# Side-chain swaps in a nanobody against an Arthrobacter DUF3427 domain

This site on the DUF3427 domain-containing protein from Arthrobacter posed a problem of mixed chemistry. Its strands displayed valine, methionine and tyrosine among serines, a histidine and charged residues, next to a short helical stretch. A binder had to cover the greasy patches while accommodating the polar groups between them. All structures and effects described here came from computational prediction, and binding was never measured.

Target sequence, possibly one domain of the protein: MCAETATDAFFVTLEKDEKERAASIMYKDYAMSPEVFHWESQNATSPESVTGQRYINHKSLGSKVLLFTRRRQRDENGMTMPYTCLGQLDYVSHSGSKPVGIVWKLHRAMPADVYVEASAVAQ

Starting nanobody: QVQLVESGGGLVQSGDSLRLSCTASGRTGGILRMGWYRQAPGKRRELVADILGNGRTTYADSVKGRFTISRDNTKDTVYLQMNSLKPEDTAVYYCNALDSRDIKDYWGKGTQVTVSS

Predicted structure:
Amino acid sequence: MCAETATDAFFVTLEKDEKERAASIMYKDYAMSPEVFHWESQNATSPESVTGQRYINHKSLGSKVLLFTRRRQRDENGMTMPYTCLGQLDYVSHSGSKPVGIVWKLHRAMPADVYVEASAVAQ
Amino acid sequence: QVQLVESGGGLVQSGDSLRLSCTASGRTGGILRMGWYRQAPGKRRELVADILGNGRTTYADSVKGRFTISRDNTKDTVYLQMNSLKPEDTAVYYCNALDSRDIKDYWGKGTQVTVSS
């Protein structure tokens, strides 16, 4: 296993679909500030799991974490929307388990239009 | 710097309720997450509950259904309603807040909750 090339990539679709909005399900993946993003792990991940420890300790392990976002899954023509790379994340803190919620700091602040969309989903 | 002041702790009987509150001061706005942790003698500090600015909550399994966290963002205040208290809930309860400006967690001094059987 090569630690220099270890990278985790998170792909996030920001907007809830109609069913989720109707159920008033709170957004789990959203921008908390232009530099801070909240993200939830897969349901099986705990802080103590191999995967959870990889996220929490990524800096000491020499691995990188990248964030990719898109506004929604499909455009107005029904075509799958592409993701935008927002760059590298650094672990800040976590809470909970299965899934674990992680607060990430972006190396570079989100562009203003992306931030507006990523924070608006948290209303 | 953010300062956190807890209130509401005390000595109660098993089955009783308590309500903790905590207010953040020193900075206005920009508190990303507020929450409650607890530490019993000889044990590690553990999350009890937290709440994000958008209202999303996380609870420890041991308190689900008994405790409710809530937050007043206009006053930067977090509350913990603790119902059906058990002796195992006995601990010092600490308020926690994550500040957006320096991206640091701040902690209160703690308030003792003691539940007698």

Numbering is sequential along each chain and follows no antibody scheme. In the starting model, the nanobody's CDR2 lay against target residues Met26 to Glu40 and also reached Ser95. CDR1 met the target's Met32, Val36 and Ser93, and CDR3 its Val36, Val92, Val103 and Lys105. Each candidate carried one nanobody swap and was compared with the parent, the best design up to that point.

## p.Arg56Gln

With p.Arg56Gln in CDR2, predicted binding was much weaker. Arg56 had formed a salt bridge with target Glu40, hydrogen-bonded to the Met26 backbone and rested against Met26 and Lys28. Glutamine is shorter and uncharged, but the candidate could not be placed reliably, so the loss could not be traced to a particular contact.

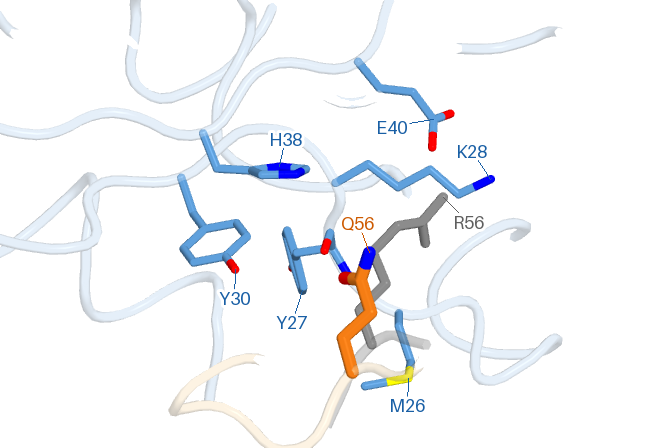
Close-up of p.Arg56Gln near target Met26, Lys28 and Glu40, with the old side chain gray, the new one orange and target residues blue. Here and below, any dashes link polar atoms that lie close in one sampled model; the text goes by what most predictions agree on, which may be fewer bonds.

## p.Leu52Ser

The CDR2 swap p.Leu52Ser was predicted to be strongly deleterious. Leu52 had lain against the rings of target Tyr30 and His38, and no dependable binding mode emerged without it. A small, polar serine probably left those rings uncovered.

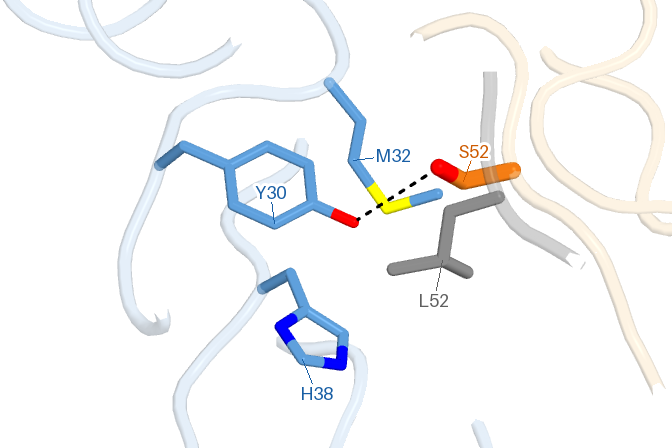
p.Leu52Ser with target Tyr30, Met32 and His38.

## p.Arg33Ile

In CDR1, p.Arg33Ile made predicted binding far weaker. Arg33 had hydrogen-bonded to target Ser93, which isoleucine's short hydrocarbon side chain cannot do. That may explain the result, although the candidate's position on the target was uncertain.

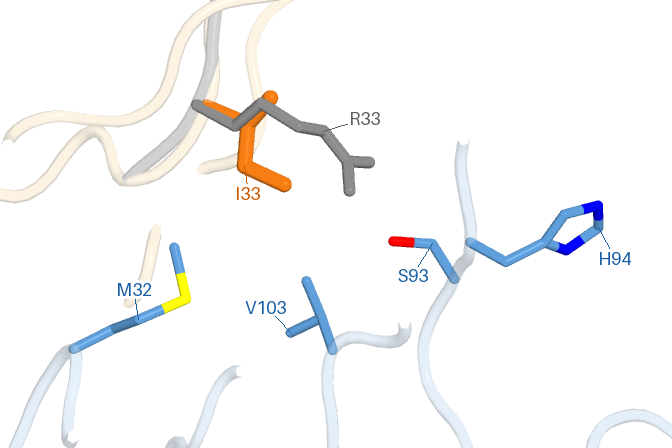
p.Arg33Ile laid onto the parent's pose, near target Ser93 and His94.

## p.Asn54Gln

Predicted binding was weaker with p.Asn54Gln in CDR2. Asn54 had hydrogen-bonded to the backbone of target Tyr27 while leaning on Tyr30. Glutamine carries the same amide one carbon farther out, perhaps too far for that backbone, but the modelled complex was too uncertain to confirm this.

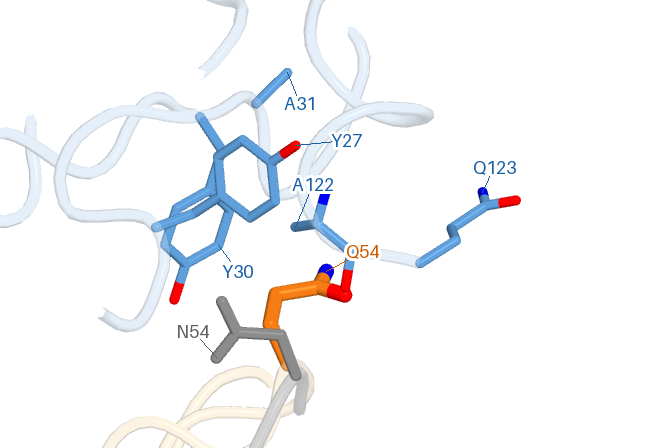
p.Asn54Gln with target Tyr27, Tyr30 and Ala122.

## p.Ile103Arg

p.Ile103Arg, in CDR3, was predicted to be highly deleterious. Ile103 had sat against target Val36, Val92 and Lys105, and the candidate found no trustworthy placement. Arginine plausibly clashed in character with this patch, bringing a positive charge beside two valines and a lysine.

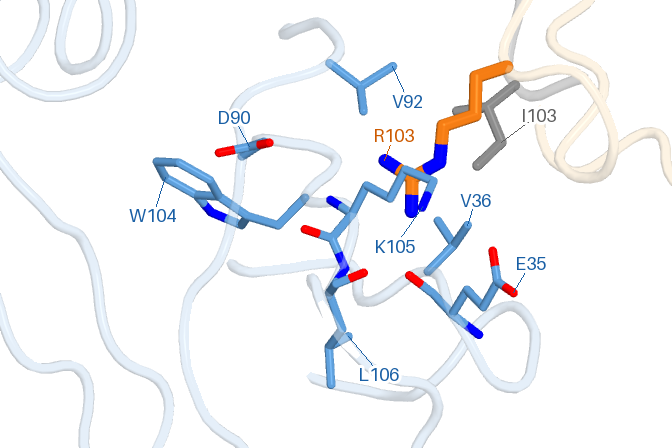
p.Ile103Arg laid onto the parent's pose, among target Val36, Val92 and Lys105.

## p.Gly53Ser

The CDR2 swap p.Gly53Ser was predicted to be beneficial, and this candidate became the parent. Glycine and serine alike only grazed target Tyr30, so the contacts did not explain the gain. Serine may have reduced the loop's flexibility.

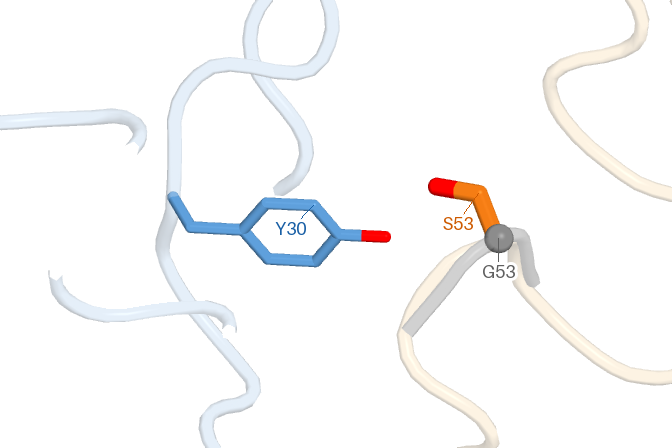
p.Gly53Ser beside target Tyr30.

## p.Arg56Trp

With p.Arg56Trp, predicted binding was far weaker than that of the Ser53 parent. The arginine's contacts with target Met26, Lys28 and Glu40 gave way to an unreliable model. The large, rigid indole may have fitted poorly beside the target's helical stretch.

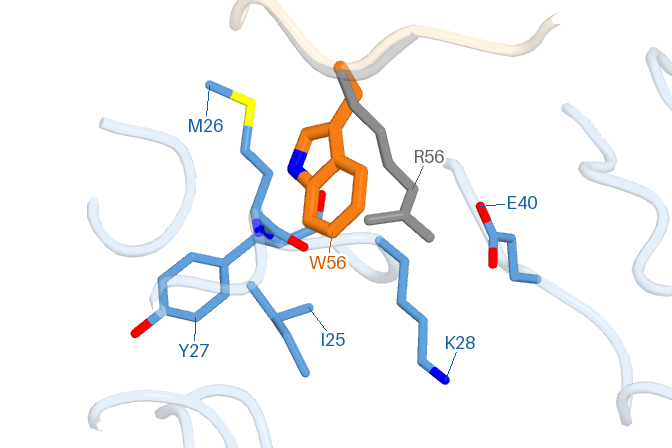
p.Arg56Trp laid onto the parent's pose, near target Met26, Lys28 and Glu40.

## p.Ser53Asn

p.Ser53Asn made predicted binding much stronger and was carried forward. Where serine had merely brushed target Tyr30, asparagine hydrogen-bonded to it and to the backbone of target Met32. An amide can both donate and accept hydrogen bonds, and this one apparently reached partners that serine could not. Elsewhere, nanobody Asn54 gained a hydrogen bond to Tyr30, and framework Leu47 came against target Ser95.

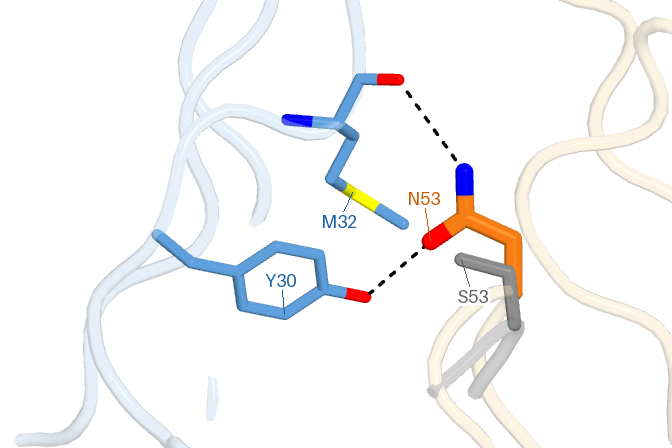
p.Ser53Asn with target Tyr30 and Met32.

## p.Leu52Arg

Predicted binding was much weaker with p.Leu52Arg than in the Asn53 parent. Arginine kept the leucine's contact with target His38 and lay against target Met32, but lost Tyr30. Together with the serine result, this suggested that the position needed a nonpolar side chain shaped to cover the tyrosine.

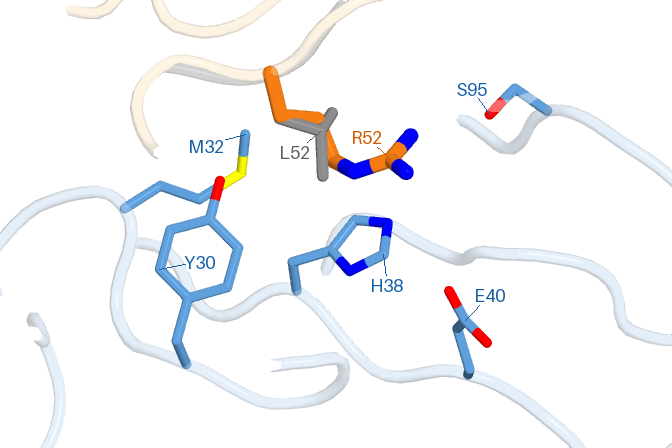
p.Leu52Arg with target Tyr30, Met32, His38 and Glu40.

## p.Leu32Phe

In CDR1, p.Leu32Phe was predicted to be strongly deleterious. Nanobody Leu32 had nestled against target Met32 and Val36, whereas the phenylalanine candidate had no reliable placement. Both side chains are hydrophobic, so size or shape was the likelier problem.

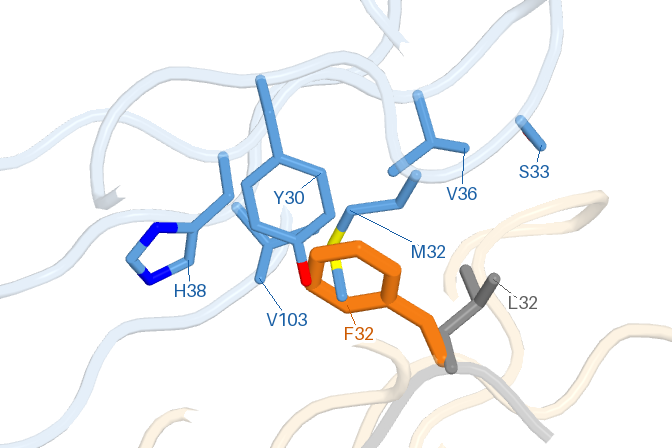
p.Leu32Phe laid onto the parent's pose, near target Met32, Val36 and His38.

## p.Leu32Trp

p.Leu32Trp left predicted binding far weaker. The leucine's fit against target Met32 and Val36 was again replaced by an uncertain complex. The two aromatic swaps suggested a space suited to a compact aliphatic group, with little room for a ring.

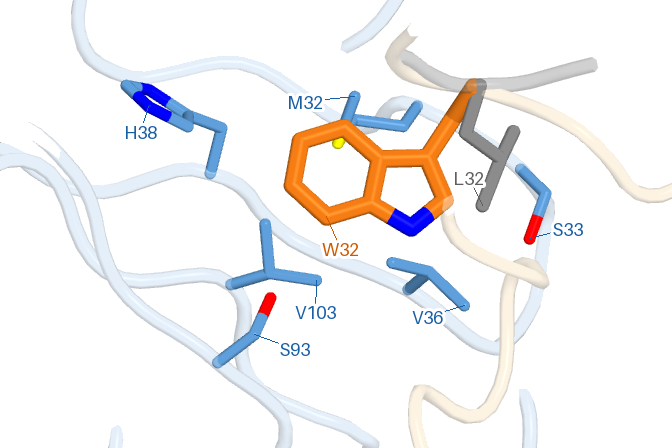
p.Leu32Trp laid onto the parent's pose, near target Met32, Val36 and Val103.

## p.Leu52Gly

With p.Leu52Gly, predicted binding was much weaker. Glycine removed the side chain that had covered target Tyr30 and His38, and the model did not settle convincingly. Since no charge or polar side chain was introduced, lost packing was a likely cause, perhaps compounded by a looser loop.

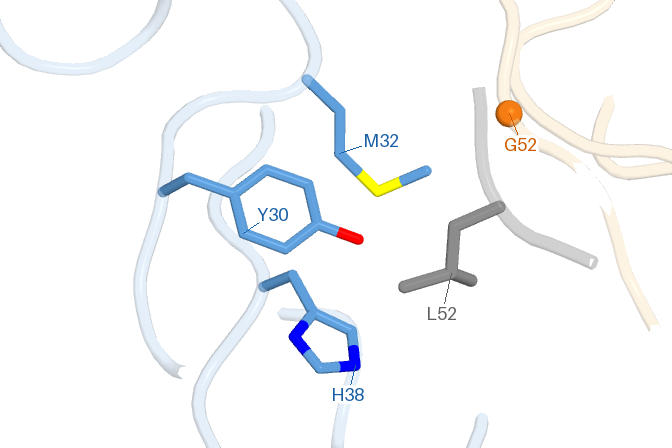
p.Leu52Gly with target Tyr30, Met32 and His38.

## p.Ile103Leu

p.Ile103Leu was predicted to be beneficial, and the candidate became the parent. Leucine touched the same target residues as isoleucine: Val36, Val92 and Lys105. The differences lay elsewhere, as nanobody Arg33 came against target Ser95, Asn53 against target Met32, and Leu98 against target Ser93, while Leu47 left Ser95. Moving the side chain's branch point may have let the nanobody seat more closely.

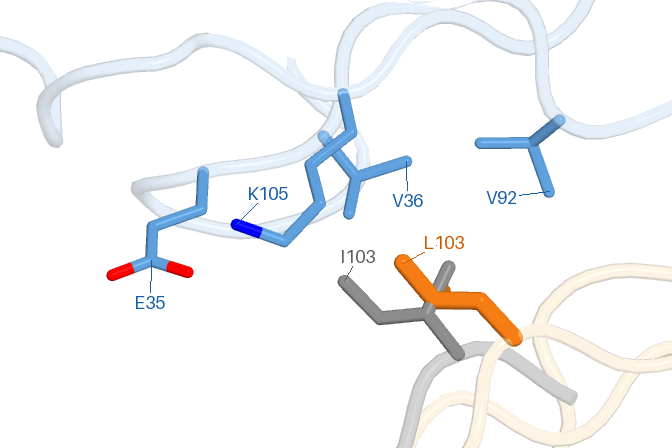
p.Ile103Leu with target Val36, Val92 and Lys105.

## p.Leu98Met

The CDR3 swap p.Leu98Met gave weaker predicted binding than the Leu103 parent. Leucine had rested on target Ser93 and Val103, whereas methionine lay against Val92. Nanobody Arg33 also lost its contact with target Ser95, and nanobody Asp105 lost a hydrogen bond it had by then formed to Ser93. The longer, unbranched chain seemed to unsettle the packing along this strand.

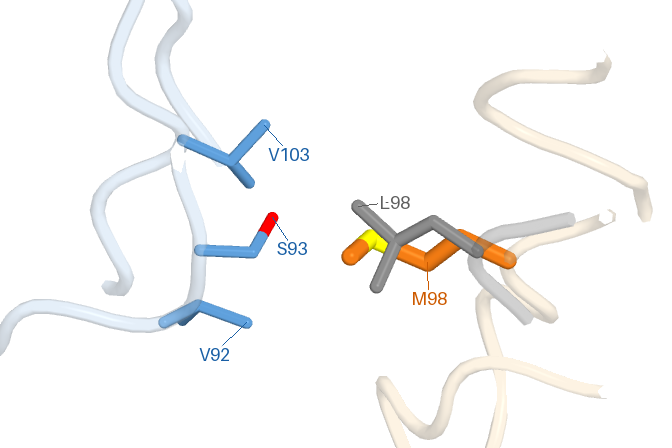
p.Leu98Met with target Val92, Ser93 and Val103.

## p.Asp50Asn

In CDR2, p.Asp50Asn was predicted to be neutral, and the parent kept its aspartate. Both residues hydrogen-bonded to target Ser95. A serine hydroxyl can pair with an amide or a carboxylate, so the negative charge appeared dispensable.

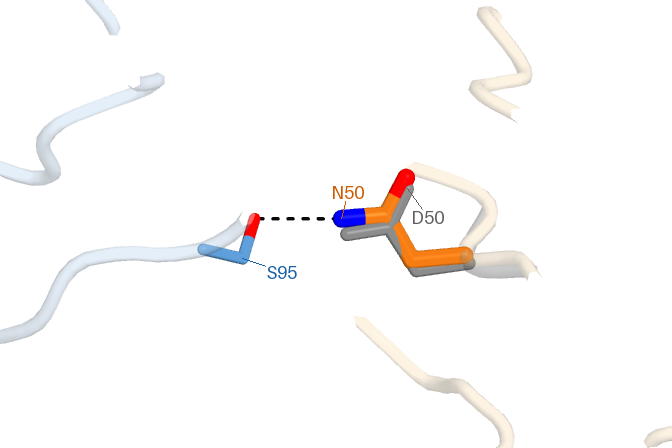
p.Asp50Asn beside target Ser95.

## p.Asp50Val

Predicted binding was far weaker with p.Asp50Val. Valine's side chain cannot reproduce the aspartate's hydrogen bond to target Ser95, and the candidate could not be positioned with confidence. Given the asparagine result, a polar partner for the serine probably mattered more than charge.

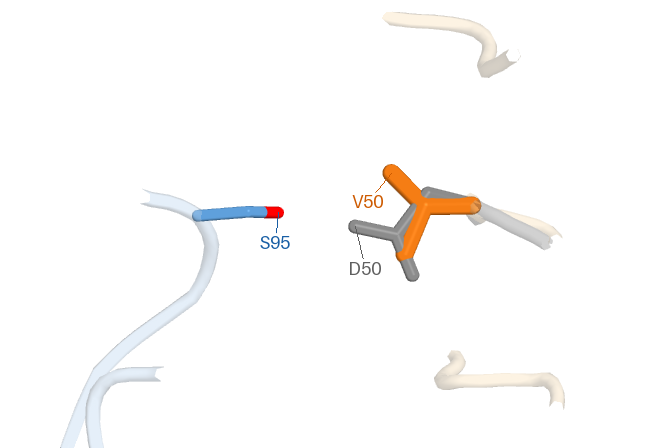
p.Asp50Val laid onto the parent's pose, beside target Ser95.

## p.Leu103Asp

p.Leu103Asp was predicted to be highly deleterious. Leucine had covered target Val36, Val92 and Lys105, and aspartate yielded no dependable complex, despite the possibility of pairing with the lysine. With either charge disfavored, the patch appeared to call for hydrocarbon, to which the lysine's own carbon chain may have contributed.

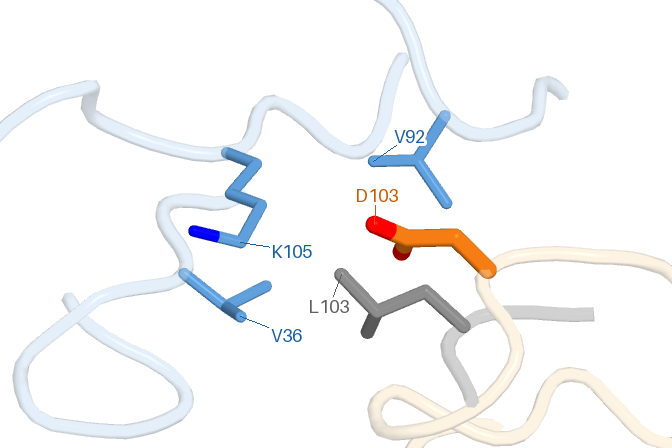
p.Leu103Asp laid onto the parent's pose, among target Val36, Val92 and Lys105.

## p.Arg56His

With p.Arg56His, predicted binding was essentially unchanged, and the parent was retained. In this parent, Arg56 lay against target Lys28 and formed the salt bridge with Glu40. Histidine gave up the bridge but rested on Met26 and Lys28, while nanobody Asn53 gained a backbone hydrogen bond to target Tyr30.

The salt bridge was therefore replaceable here, perhaps because the new contacts compensated. Glutamine and tryptophan had been tried in earlier parents lacking Asn53 and Leu103, so the contrast could reflect the background as well as the side chain.

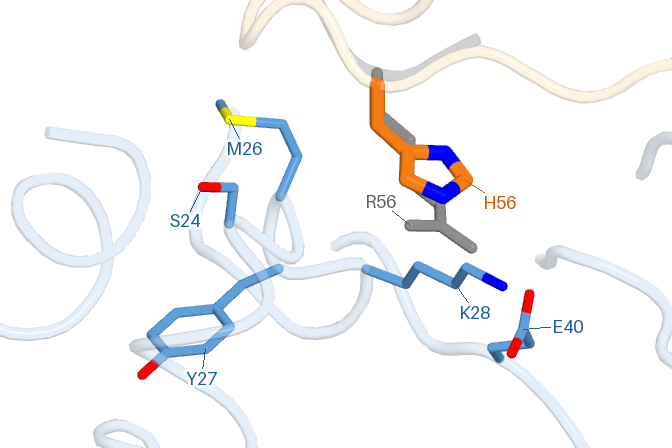
p.Arg56His with target Met26, Lys28 and Glu40.

## p.Asp105Tyr

The CDR3 swap p.Asp105Tyr was predicted to be deleterious. Tyrosine kept the aspartate's hydrogen bond to target Ser93 and added packing against it. However, nanobody Arg33 lost its hydrogen bond to Ser93 and its contact with Ser95, and Asn53 no longer packed against target Met32. The ring may have crowded out the arginine, costing more than it added.

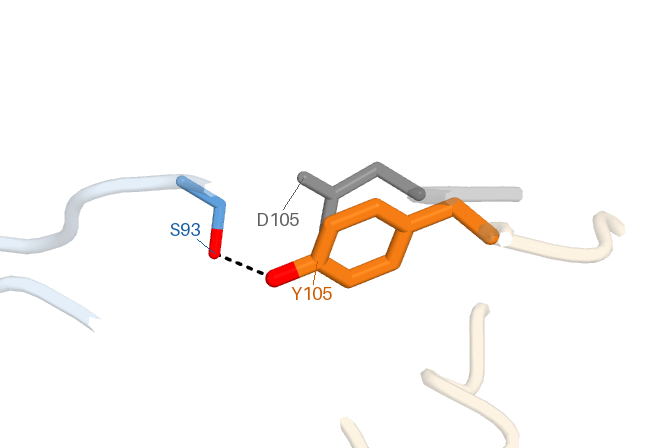
p.Asp105Tyr beside target Ser93.

## The resulting design

The best design overall was the p.Ile103Leu candidate, which differed from the start by p.Gly53Asn + p.Ile103Leu. Its predicted binding was much stronger than the starting nanobody's, and its interface was modelled with confidence.

Final sequence: QVQLVESGGGLVQSGDSLRLSCTASGRTGGILRMGWYRQAPGKRRELVADILNNGRTTYADSVKGRFTISRDNTKDTVYLQMNSLKPEDTAVYYCNALDSRDLKDYWGKGTQVTVSS

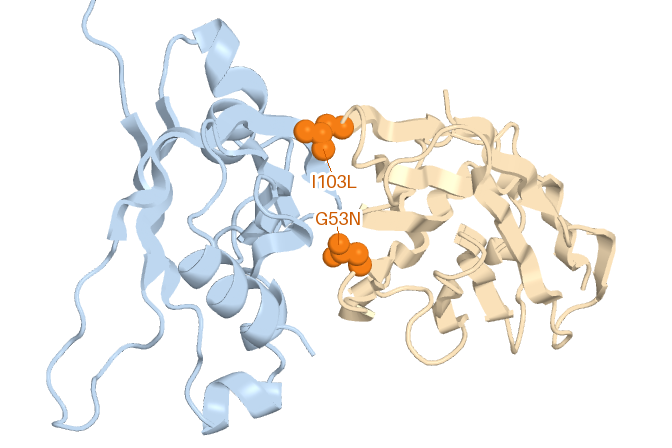
The whole final complex, with the target pale blue, the nanobody pale orange and the side chains that differ from the start as orange spheres.

## What this target wants from a binder

The predictions favored leucine at four nanobody positions: 32 against target Met32 and Val36, 52 against Tyr30, Met32 and His38, 98 against Ser93 and Val103, and 103 against Val36, Val92 and Lys105. Shape seemed to matter alongside hydrophobicity, since leucine outperformed isoleucine at 103 and methionine at 98.

Around these, the models favored polar groups of suitable reach. Nanobody Asn53, which gave the largest predicted gain, engaged target Tyr30 and the Met32 backbone, while Asn54 engaged Tyr30 and the Tyr27 backbone. Nanobody Arg33 and Asp105 shared target Ser93, and either aspartate or asparagine at 50 served Ser95. Position 56 accepted arginine or, in the one parent where it was tried, histidine.

The predictions argued against aromatic rings at nanobody position 32, small or charged residues at 52, and either charge at 103. They also disfavored nonpolar replacements at 33 and 50, a longer amide at 54, tyrosine at 105 and, in the early parents, glutamine or tryptophan at 56.